Side-chain swaps in a minibinder against RNA 2',3'-cyclic phosphodiesterase

The target is RNA 2',3'-cyclic phosphodiesterase from Ferrimonas.

Target sequence: MAERLFFSVPLSRISQLELIRLQARLGAEMSGPARVVPAANFHLTLAFLGSVSQQQKAALLARWESLVVPEVSLELDQLAYWHRAGVICATTSRTPMALGQLAHRMRQDAAEHGLHRSHAPFRPHVSLFRSVSQLSRELPAITPVPLHINEVDLMVSVFEPHGVEYHSVRRWGGAGSLSPGNEPR

Starting binder: DEFDEVIDEFFREFKNTYGNVSDEDLEELKRLFKEYLRKHGFDYGGASKFLEELAKTHPEYSEKFLNFFDGFFEDHLIYLYAYSGLLDLFR

In silico complex, binder last:
Amino acid sequence: MAERLFFSVPLSRISQLELIRLQARLGAEMSGPARVVPAANFHLTLAFLGSVSQQQKAALLARWESLVVPEVSLELDQLAYWHRAGVICATTSRTPMALGQLAHRMRQDAAEHGLHRSHAPFRPHVSLFRSVSQLSRELPAITPVPLHINEVDLMVSVFEPHGVEYHSVRRWGGAGSLSPGNEPR
Amino acid sequence: DEFDEVIDEFFREFKNTYGNVSDEDLEELKRLFKEYLRKHGFDYGGASKFLEELAKTHPEYSEKFLNFFDGFFEDHLIYLYAYSGLLDLFR
């Protein structure tokens, strides 16, 4: 059975709480039927892989066995409304080069294994609201939300009748981990 | 094309998630969804028009479709097309 996989940066609890507060502030000023992204689903995607076969998954995990995750800092310092997607998200005015290079590598590795190759620029973001058909007012300036990045997750999307859930398949990085290197147990 | 492939995947996953949808209803929902996207735009604008109509004409599927669309839109349309040129496809 194929799995719907993507690479993401896990968010610290502190970053999640800052995003929850930002989401609450924006929600209080929104009108209409915008849907709140659950905090458990907050994520910053590095590469979306789509539907991946078990054979493709095994080959990619072998390719990434020795993946080194850079340690970088990124600030989510802007809000954006992407009207065609119907989302309000927190974005960055400055993408660290090492993070962009990692995202590019992941996308290239996926393409070499028969998955889709992205042509769009890497646009780091965390979605806060979905199903936003229009803005009722201009998006405010925000206090930057810092992200410290030293780990990446391979995530599987699981569709349940109540909504989508994300589960970690494998994690890389994280100085000081007591678990075996970059492999999930 | 790629648009048709994504829509076919959407309805395949919809049937897998809500297994009590008949094949006849599934094909009708797919036909209507494609019609609304072609008429009103291949973006959330067109999709929202379909969702409004679905709530009126097929209320038995409206909430299921909305919940699934929201999750799929993030996992398929946003991530497949945002990182593969989704914003460029709607230009």
């Amino acid at each position: 059975m194929a799995e719907r996989l993507f690479f993401s940066v896990p968010l610290s609890r502190i970053s999640q709480l800052e995003l929850i507060r930002l989401q609450a502030r924006l929600g209080a000023e929104m009108s209409g039927p915008a849907r709140v992204v659950p905090a458990a689903n907050f994520h910053l995607t590095l590469a979306f892989l789509g539907s991946v076969s078990q054979q493709q998954k095994a080959a990619l995990l072998a390719r990434w066995e020795s993946l080194v995750v850079p340690e970088v800092s990124l600030e989510l310092d802007q809000l954006a409304y992407w009207h065609r997607a119907g989302v309000i998200c927190a974005t960055t005015s400055r993408t660290p080069m090492a993070l962009g290079q990692l995202a590019h590598r992941m996308r290239q590795d996926a393409a070499e294994h028969g998955l889709h190759r992205s042509h769009a620029p890497f646009r780091p973001h965390v979605s806060l609201f979905r199903s936003v058909s229009q803005l009722s007012r201009e998006l405010p300036a925000i206090t930057p939300v810092p992200l410290h990045i030293n780990e990446v997750d391979l995530m599987v999307s699981v569709f349940e009748p109540h909504g989508v859930e994300y589960h970690s398949v494998r994690r890389w990085g994280g100085a000081g981990s007591l678990s075996p290197g970059n492999e999930p147990r | 094309d790629e648009f048709d492939e994504v829509i076919d995947e959407f309805f395949r996953e919809f049937k897998n998630t809500y297994g009590n949808v008949s094949d006849e209803d599934l094909e009708e929902l797919k036909r209507l969804f494609k019609e609304y996207l072609r008429k009103h735009g291949f973006d959330y604008g067109g999709a929202s028009k379909f969702l409004e109509e679905l709530a009126k004409t097929h209320p038995e599927y409206s909430e299921k479709f909305l919940n699934f669309f929201d999750g799929f839109f993030e996992d398929h349309l946003i991530y497949l097309y945002a990182y593969s040129g989704l914003l460029d496809l709607f230009r």

Every structure and outcome here is a computed prediction of the interface, not a laboratory measurement.

Problem 1. The starting binder is the baseline. Its loop residue Y83 lies against the target's R107 and H125 and makes a backbone hydrogen bond to S118. Can you tell whether Y83→P damages the interface?

Solution. No, predicted binding holds about level, and the baseline stays. P83 keeps no lasting contact with the target, which suggests that the tyrosine's contacts are dispensable.

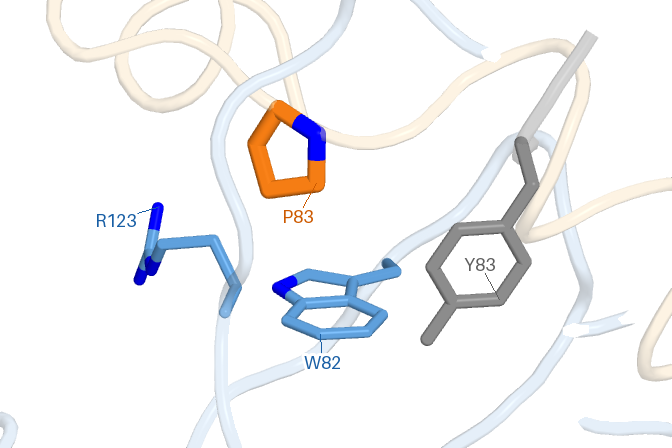
Y83→P with the target's W82 and R123; in close-ups the old side chain is gray, the new one orange and target residues blue. In every panel, a dashed line is a polar contact in that particular model; the text counts only contacts that most of the models share.

Problem 2. T17, in the binder's first helix, rests on the target's F159. Characterise the binding outcome of T17→Y.

Solution. Predicted binding is severely impaired, and the swap is dropped. The variant has no reliable placement on the target. A large ring may not fit where the small threonine sits.

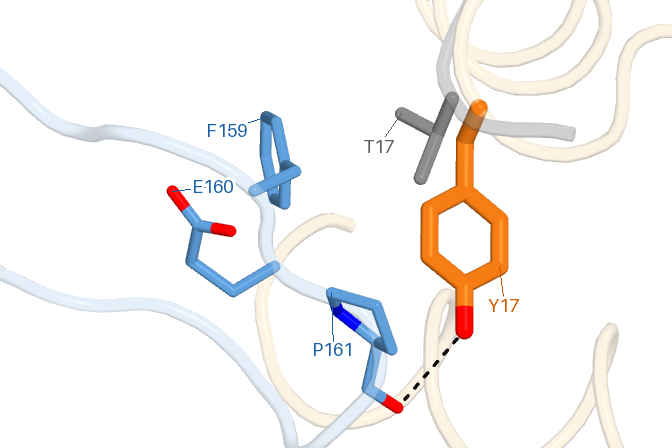
T17→Y with the target's F159, E160 and P161.

Problem 3. In the binder's fourth helix, D70 forms salt bridges with the target's R35 and R130, while F73 has no lasting target contact. What happens to binding with D70→E/F73→N?

Solution. It is predicted to get much weaker, so the baseline stands. The binding geometry becomes uncertain. The longer acid could be misplaced, or losing the phenyl ring could destabilise the binder; this pair cannot separate the two.

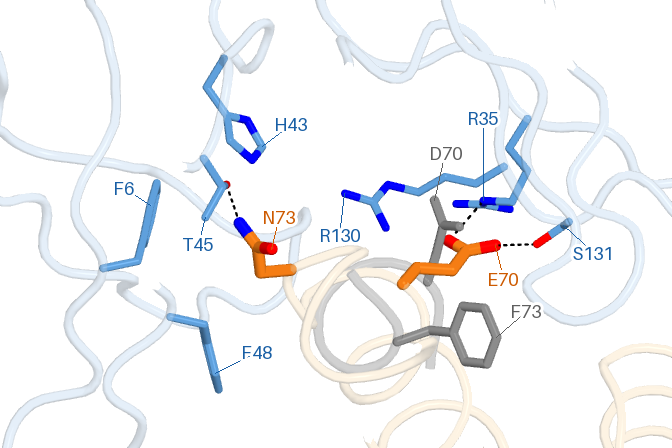
D70→E/F73→N with target residues including R35, F48 and R130.

Problem 4. Neither N16, in the binder's first helix, nor F73 touches the target consistently. Will the target be bound less tightly after N16→R/F73→W?

Solution. No, more tightly in the prediction, and this variant becomes the baseline. R16 still makes no lasting contact, but W73 hydrogen-bonds to the backbone of the target's A85. Tryptophan offers a ring NH that phenylalanine lacks, a plausible source of the gain, though neither swap is tested alone.

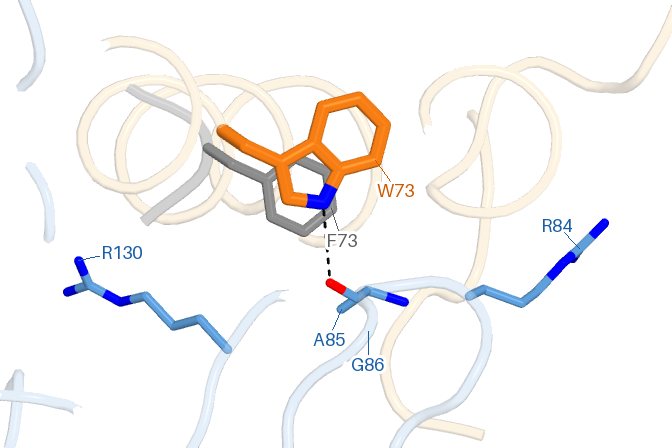
F73→W with the target's R84, A85, G86 and R130.

Problem 5. The binder's loop residue D43 forms a salt bridge with the target's R84, and L66 in the fourth helix leans on the target's R35. Does D43→H/L66→I damage the interface?

Solution. Yes, binding likely suffers badly, and both swaps are discarded. No dependable complex emerges. Histidine removes the negative charge facing R84, a reasonable suspect, but isoleucine's branching close to the backbone could also disturb the helix.

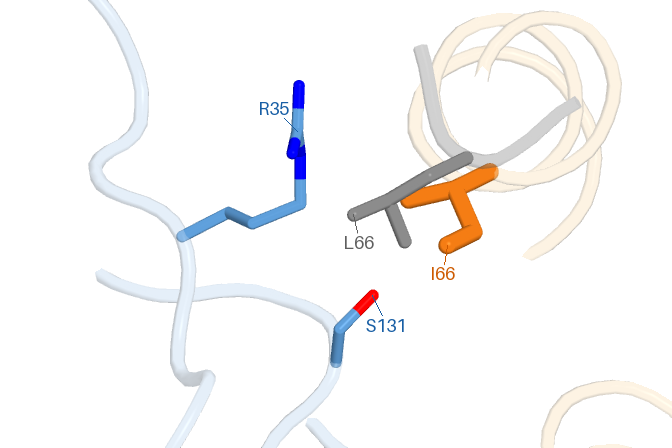
L66→I with the target's R35 and S131.

Problem 6. The binder's loop residue Y18 covers the target's P161 and hydrogen-bonds to its backbone. F90, near the binder's end, contacts the target's W82 and R123, with a backbone hydrogen bond to W82. Characterise the outcome of Y18→R/F90→L.

Solution. Modelled binding is greatly impaired, and the baseline remains. The variant finds no convincing position. Aromatic rings pack well against proline, tryptophan and arginine, so either lost ring could be responsible.

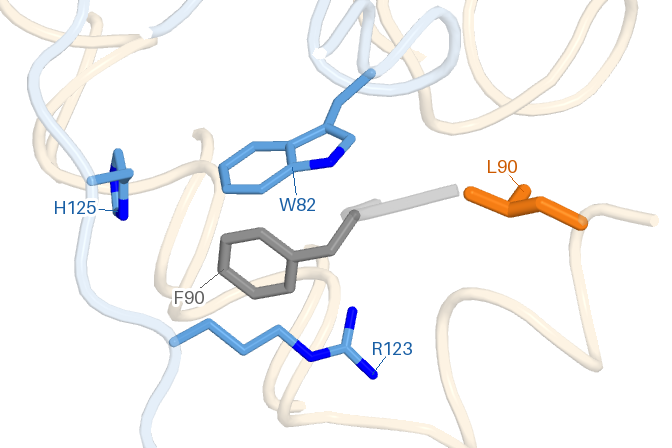
F90→L with the target's W82, R123 and H125.

Problem 7. The binder's D70 sits against the target's R35 and R130, with a salt bridge to R35 and a hydrogen bond to S131. Its loop residue A82 grazes the target's A120. What happens with D70→E/A82→M?

Solution. Predicted binding gets weaker, and the variant is set aside. E70 keeps the same contacts, M82 settles against A120, and the binder's H76 gains contact with the target's F48. These contacts do not explain the decline.

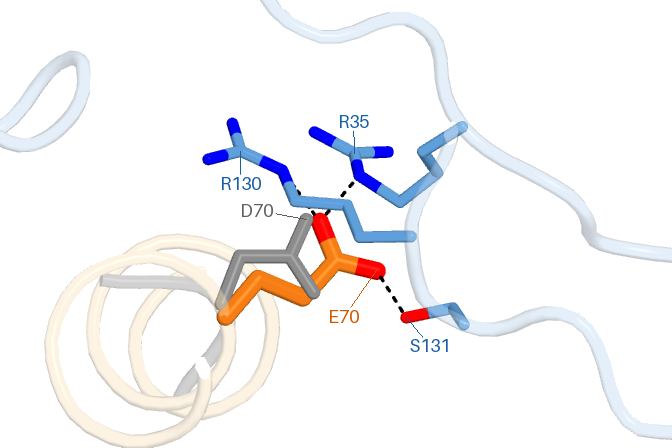
D70→E with the target's R35, R130 and S131.

Problem 8. D75, in the binder's fourth helix, touches the target's F48 and hydrogen-bonds to S157. The binder's Y83 now contacts the target's S118, H119 and A120. Will the target be bound less tightly after D75→S/Y83→W?

Solution. No, about equally tightly in the model, so the baseline is kept. Both new residues only brush the target, and the binder's E74 loses its hydrogen bond to the target's S127. New salt bridges, from the binder's E13 and D70 to the target's R4 and R130 respectively, may compensate.

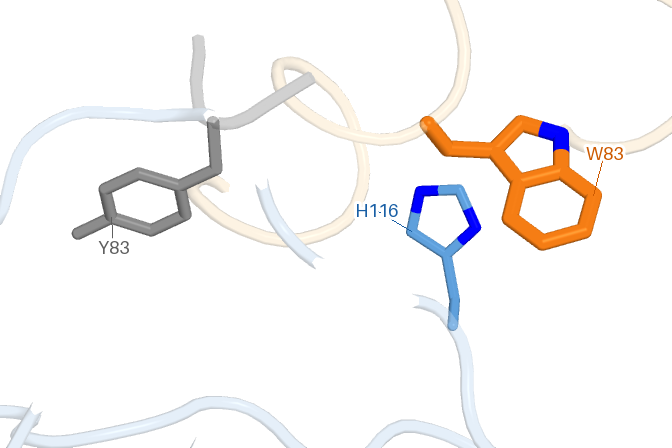
Y83→W with the target's H116.

Problem 9. F68, in the binder's fourth helix, presses on the target's F159. Would F68→I harm the interface?

Solution. No, it likely benefits binding, and I68 joins the baseline. Isoleucine still meets F159. The binder's E63 gains a salt bridge with the target's R35, while its H76 loses contact with the target's R4. A more compact hydrophobic group may let the helix seat better.

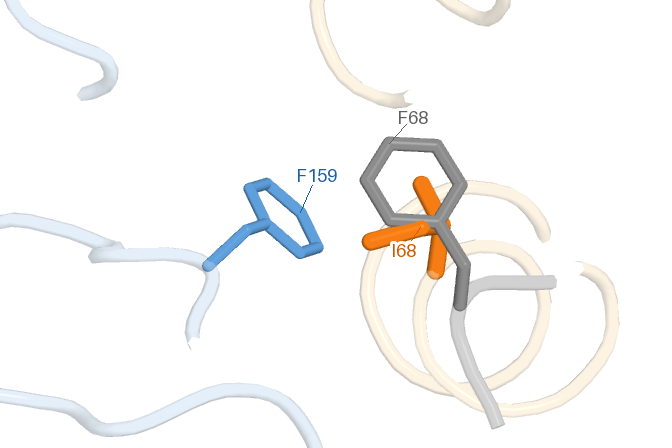
F68→I with the target's F159.

Problem 10. E13, in the binder's first helix, lies against the target's F159, and the binder's loop residue L80 touches the target's H116. Characterise the outcome of E13→I/L80→G.

Solution. Predicted binding improves, and both swaps enter the baseline. I13 keeps the F159 contact, while G80 has no lasting partner. A hydrocarbon side chain plausibly suits the phenyl ring better than a carboxylate does, although glycine's flexibility could also contribute.

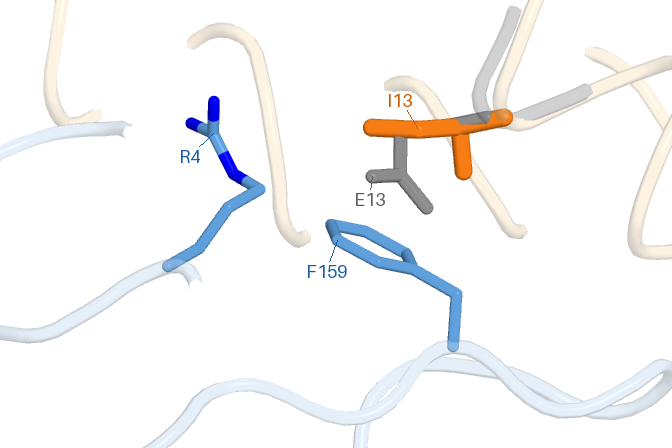
E13→I with the target's R4 and F159.

Problem 11. The binder's D70 contacts the target's R35 and R130. One turn along the helix, E74 touches the target's V87, hydrogen-bonds to S127 and forms a salt bridge with R130. What happens with D70→E/E74→R?

Solution. Modelled binding gets far weaker, and neither swap is kept. R74 puts a positive charge beside R130, and E70 keeps its bridge to R35 but leaves R130. The binder's Y44 and I78 also lose interactions, though its Y79 gains a hydrogen bond. Repulsion is a likely cause, but E70 may share the blame, since all three variants carrying it fare worse.

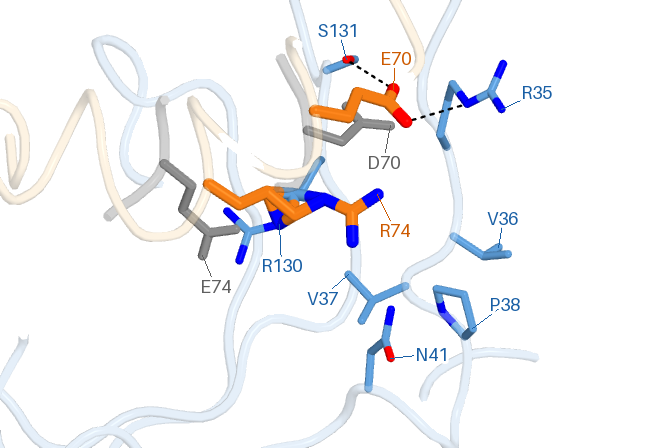
D70→E/E74→R with target residues including R35, R130 and S131.

Problem 12. L89, in the binder's closing loop, rests on the target's R84. Will the target be bound less tightly after L89→I?

Solution. No, predicted binding is about as tight, and the baseline is unchanged. I89 still rests on R84, and the binder's Y79 gains a hydrogen bond to the target's H125. Either isomer seems able to cover arginine's hydrocarbon stem.

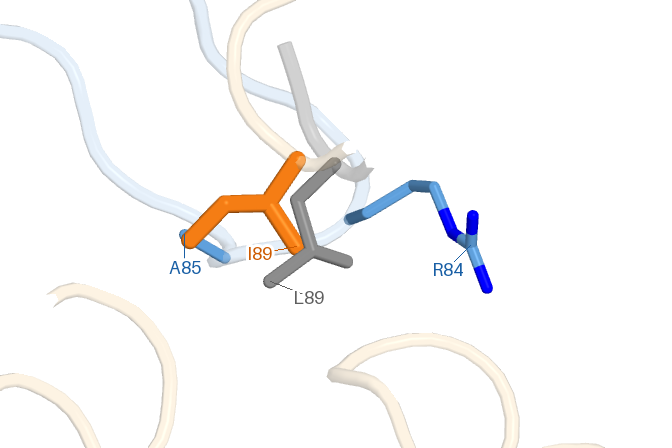
L89→I with the target's R84 and A85.

Problem 13. Y44, in the binder's third helix, nestles among the target's A85, G86, S131 and S133. It shares a backbone hydrogen bond with R84 and also bonds to the backbone of S131. The binder's A82 has no lasting contact. Does Y44→F/A82→G damage the interface?

Solution. No, binding likely holds, and the baseline carries on. F44 loses the S131 bond but keeps the R84 bond and the packing, adding the target's V132. G82 skims the target's H116, and the binder's D75 gains a salt bridge with the target's R4. The ring at 44 seems to matter more than its hydroxyl.

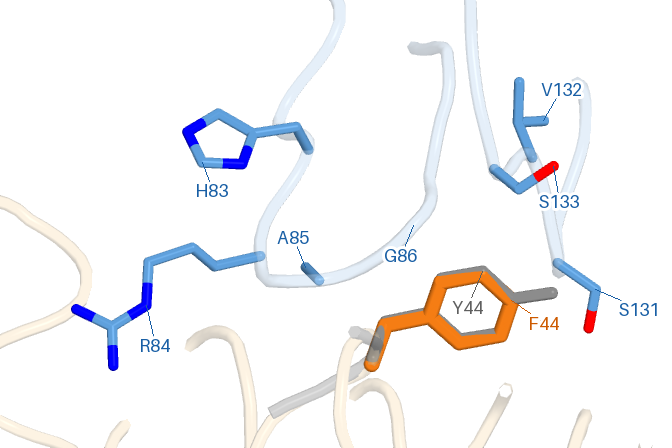
Y44→F with target residues including R84, G86, S131 and V132.

Problem 14. L87, in the binder's fifth helix, makes no lasting target contact, while L89 touches the target's R84. Characterise the outcome of L87→E/L89→I.

Solution. Predicted binding is essentially unchanged, and the swaps are not adopted. I89 touches the target's R84 and A85, and the binder's F72 gains a backbone hydrogen bond to the target's R4. E87 finds no steady partner, which may be why its charge matters little.

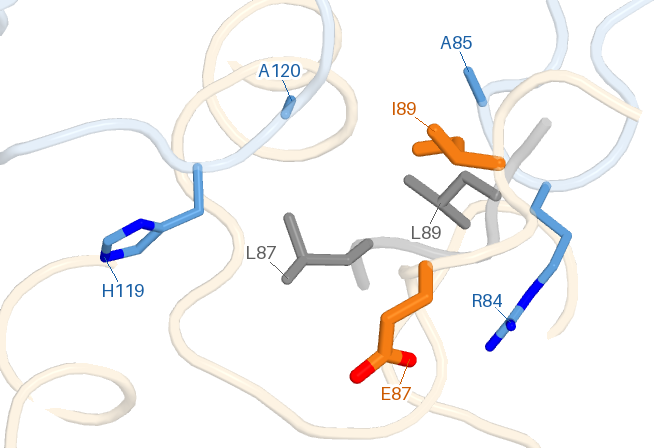
L87→E/L89→I with the target's R84, A85, H119 and A120.

Problem 15. The binder's D43 lies against the target's R84 and forms a salt bridge with it. What happens with D43→Y?

Solution. Binding is predicted to weaken sharply, so D43 stays. The variant cannot be placed reliably. Both replacements tried here exchange a small acid for a ring, suggesting that R84 needs the charge, the compact size or both.

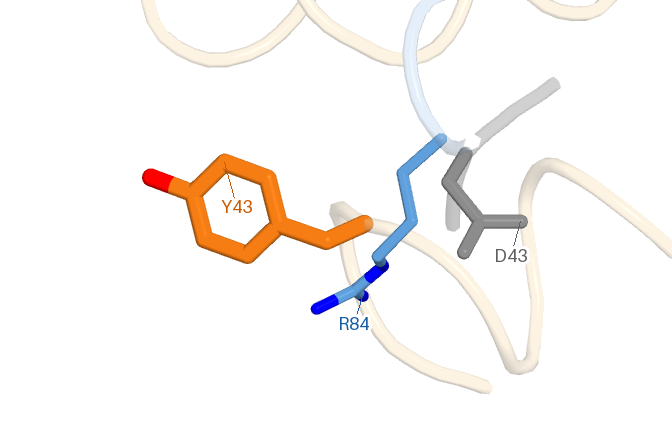
D43→Y with the target's R84.

Problem 16. E63, in the binder's fourth helix, forms a salt bridge with the target's R35. Will the target be bound less tightly after E63→M?

Solution. Yes, far less tightly in the prediction, and the swap is rejected. No trustworthy binding geometry remains. Methionine has similar reach but no charge, so the pairing with R35 probably matters.

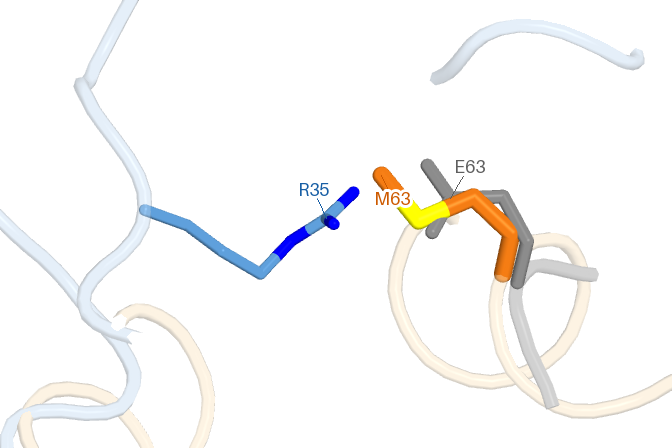
E63→M with the target's R35.

Problem 17. The binder's Y18 still packs against and hydrogen-bonds to the target's P161, and its F90 lies on the target's W82 and R123. Would Y18→V/F90→W damage the interface?

Solution. Yes, binding likely suffers greatly, and the baseline is retained. The model gives no dependable arrangement. Valine lacks tyrosine's reach and hydroxyl, while tryptophan may be too bulky at 90. These positions again change together, so neither can be singled out.

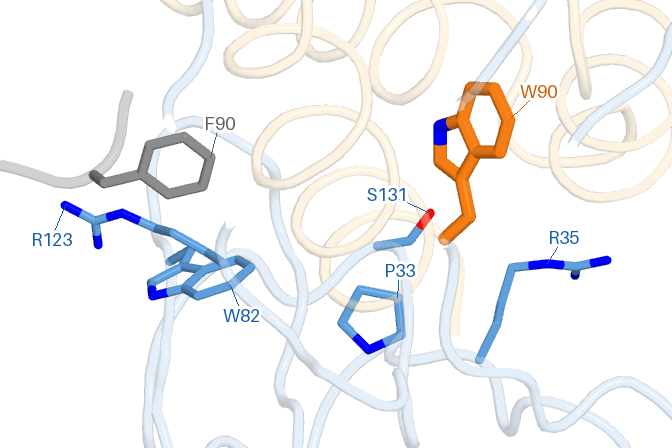
F90→W with target residues including W82 and R123.

Problem 18. The binder's Y44 sits among the target's A85, G86, S131 and S133, hydrogen-bonding to the backbones of R84 and S131. Characterise the outcome of Y44→W.

Solution. Predicted binding is heavily impaired, and Y44 stays. W44 occupies much the same site but loses both hydrogen bonds. Since phenylalanine is tolerated without the S131 bond, the likelier trouble is that the larger ring disrupts the backbone pairing with R84.

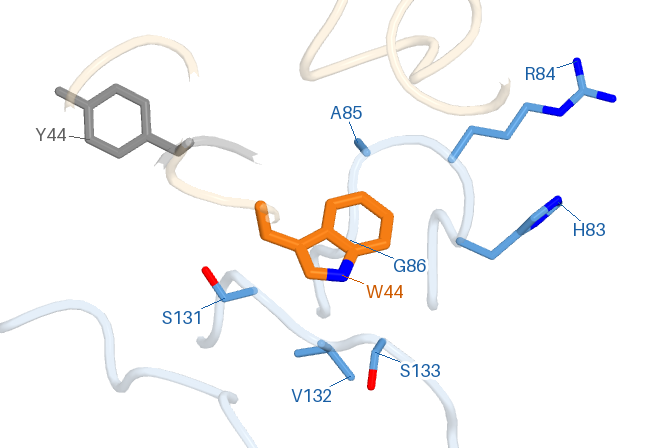
Y44→W with target residues including R84, G86, S131 and S133.

The best design overall is the variant from Problem 10, which carries E13→I/N16→R/F68→I/F73→W/L80→G and is predicted to bind far better than the starting binder.

Final binder: DEFDEVIDEFFRIFKRTYGNVSDEDLEELKRLFKEYLRKHGFDYGGASKFLEELAKTHPEYSEKFLNIFDGFWEDHLIYGYAYSGLLDLFR

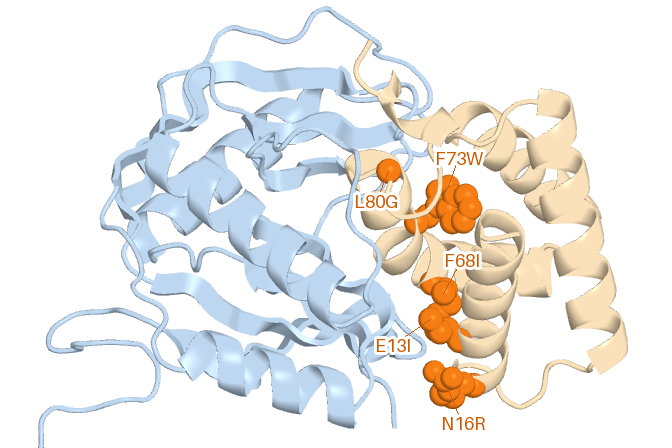
The final complex, with the target pale blue, the binder pale orange and side chains that differ from the start as orange spheres.

The predictions favor a binder that meets this target's arginines with acids: D43 for the target's R84, E63 and D70 for R35, and E74 for R130. Around the target's F159 they favor hydrophobic side chains, supplied by the binder's I13, I68 and F72. Binder position 44 suits tyrosine or phenylalanine, with its backbone bonded to the target's R84.

The favored design also keeps Y18 on the target's P161 and F90 on W82 and R123, though their separate importance is unresolved. Its D75, H76 and Y79 gather around the target's F48. W73 arrives in an improved variant, but its hydrogen bond is not among the final contacts. Binder positions 83, 87 and 89 tolerate the swaps tried.

The predictions argue against tyrosine at binder position 17, tryptophan at 44 and removing the acid at 43 or 63. Less certainly, because these swaps come only in pairs, they also disfavor lengthening D70 to glutamate and placing a positive charge next to the target's R130.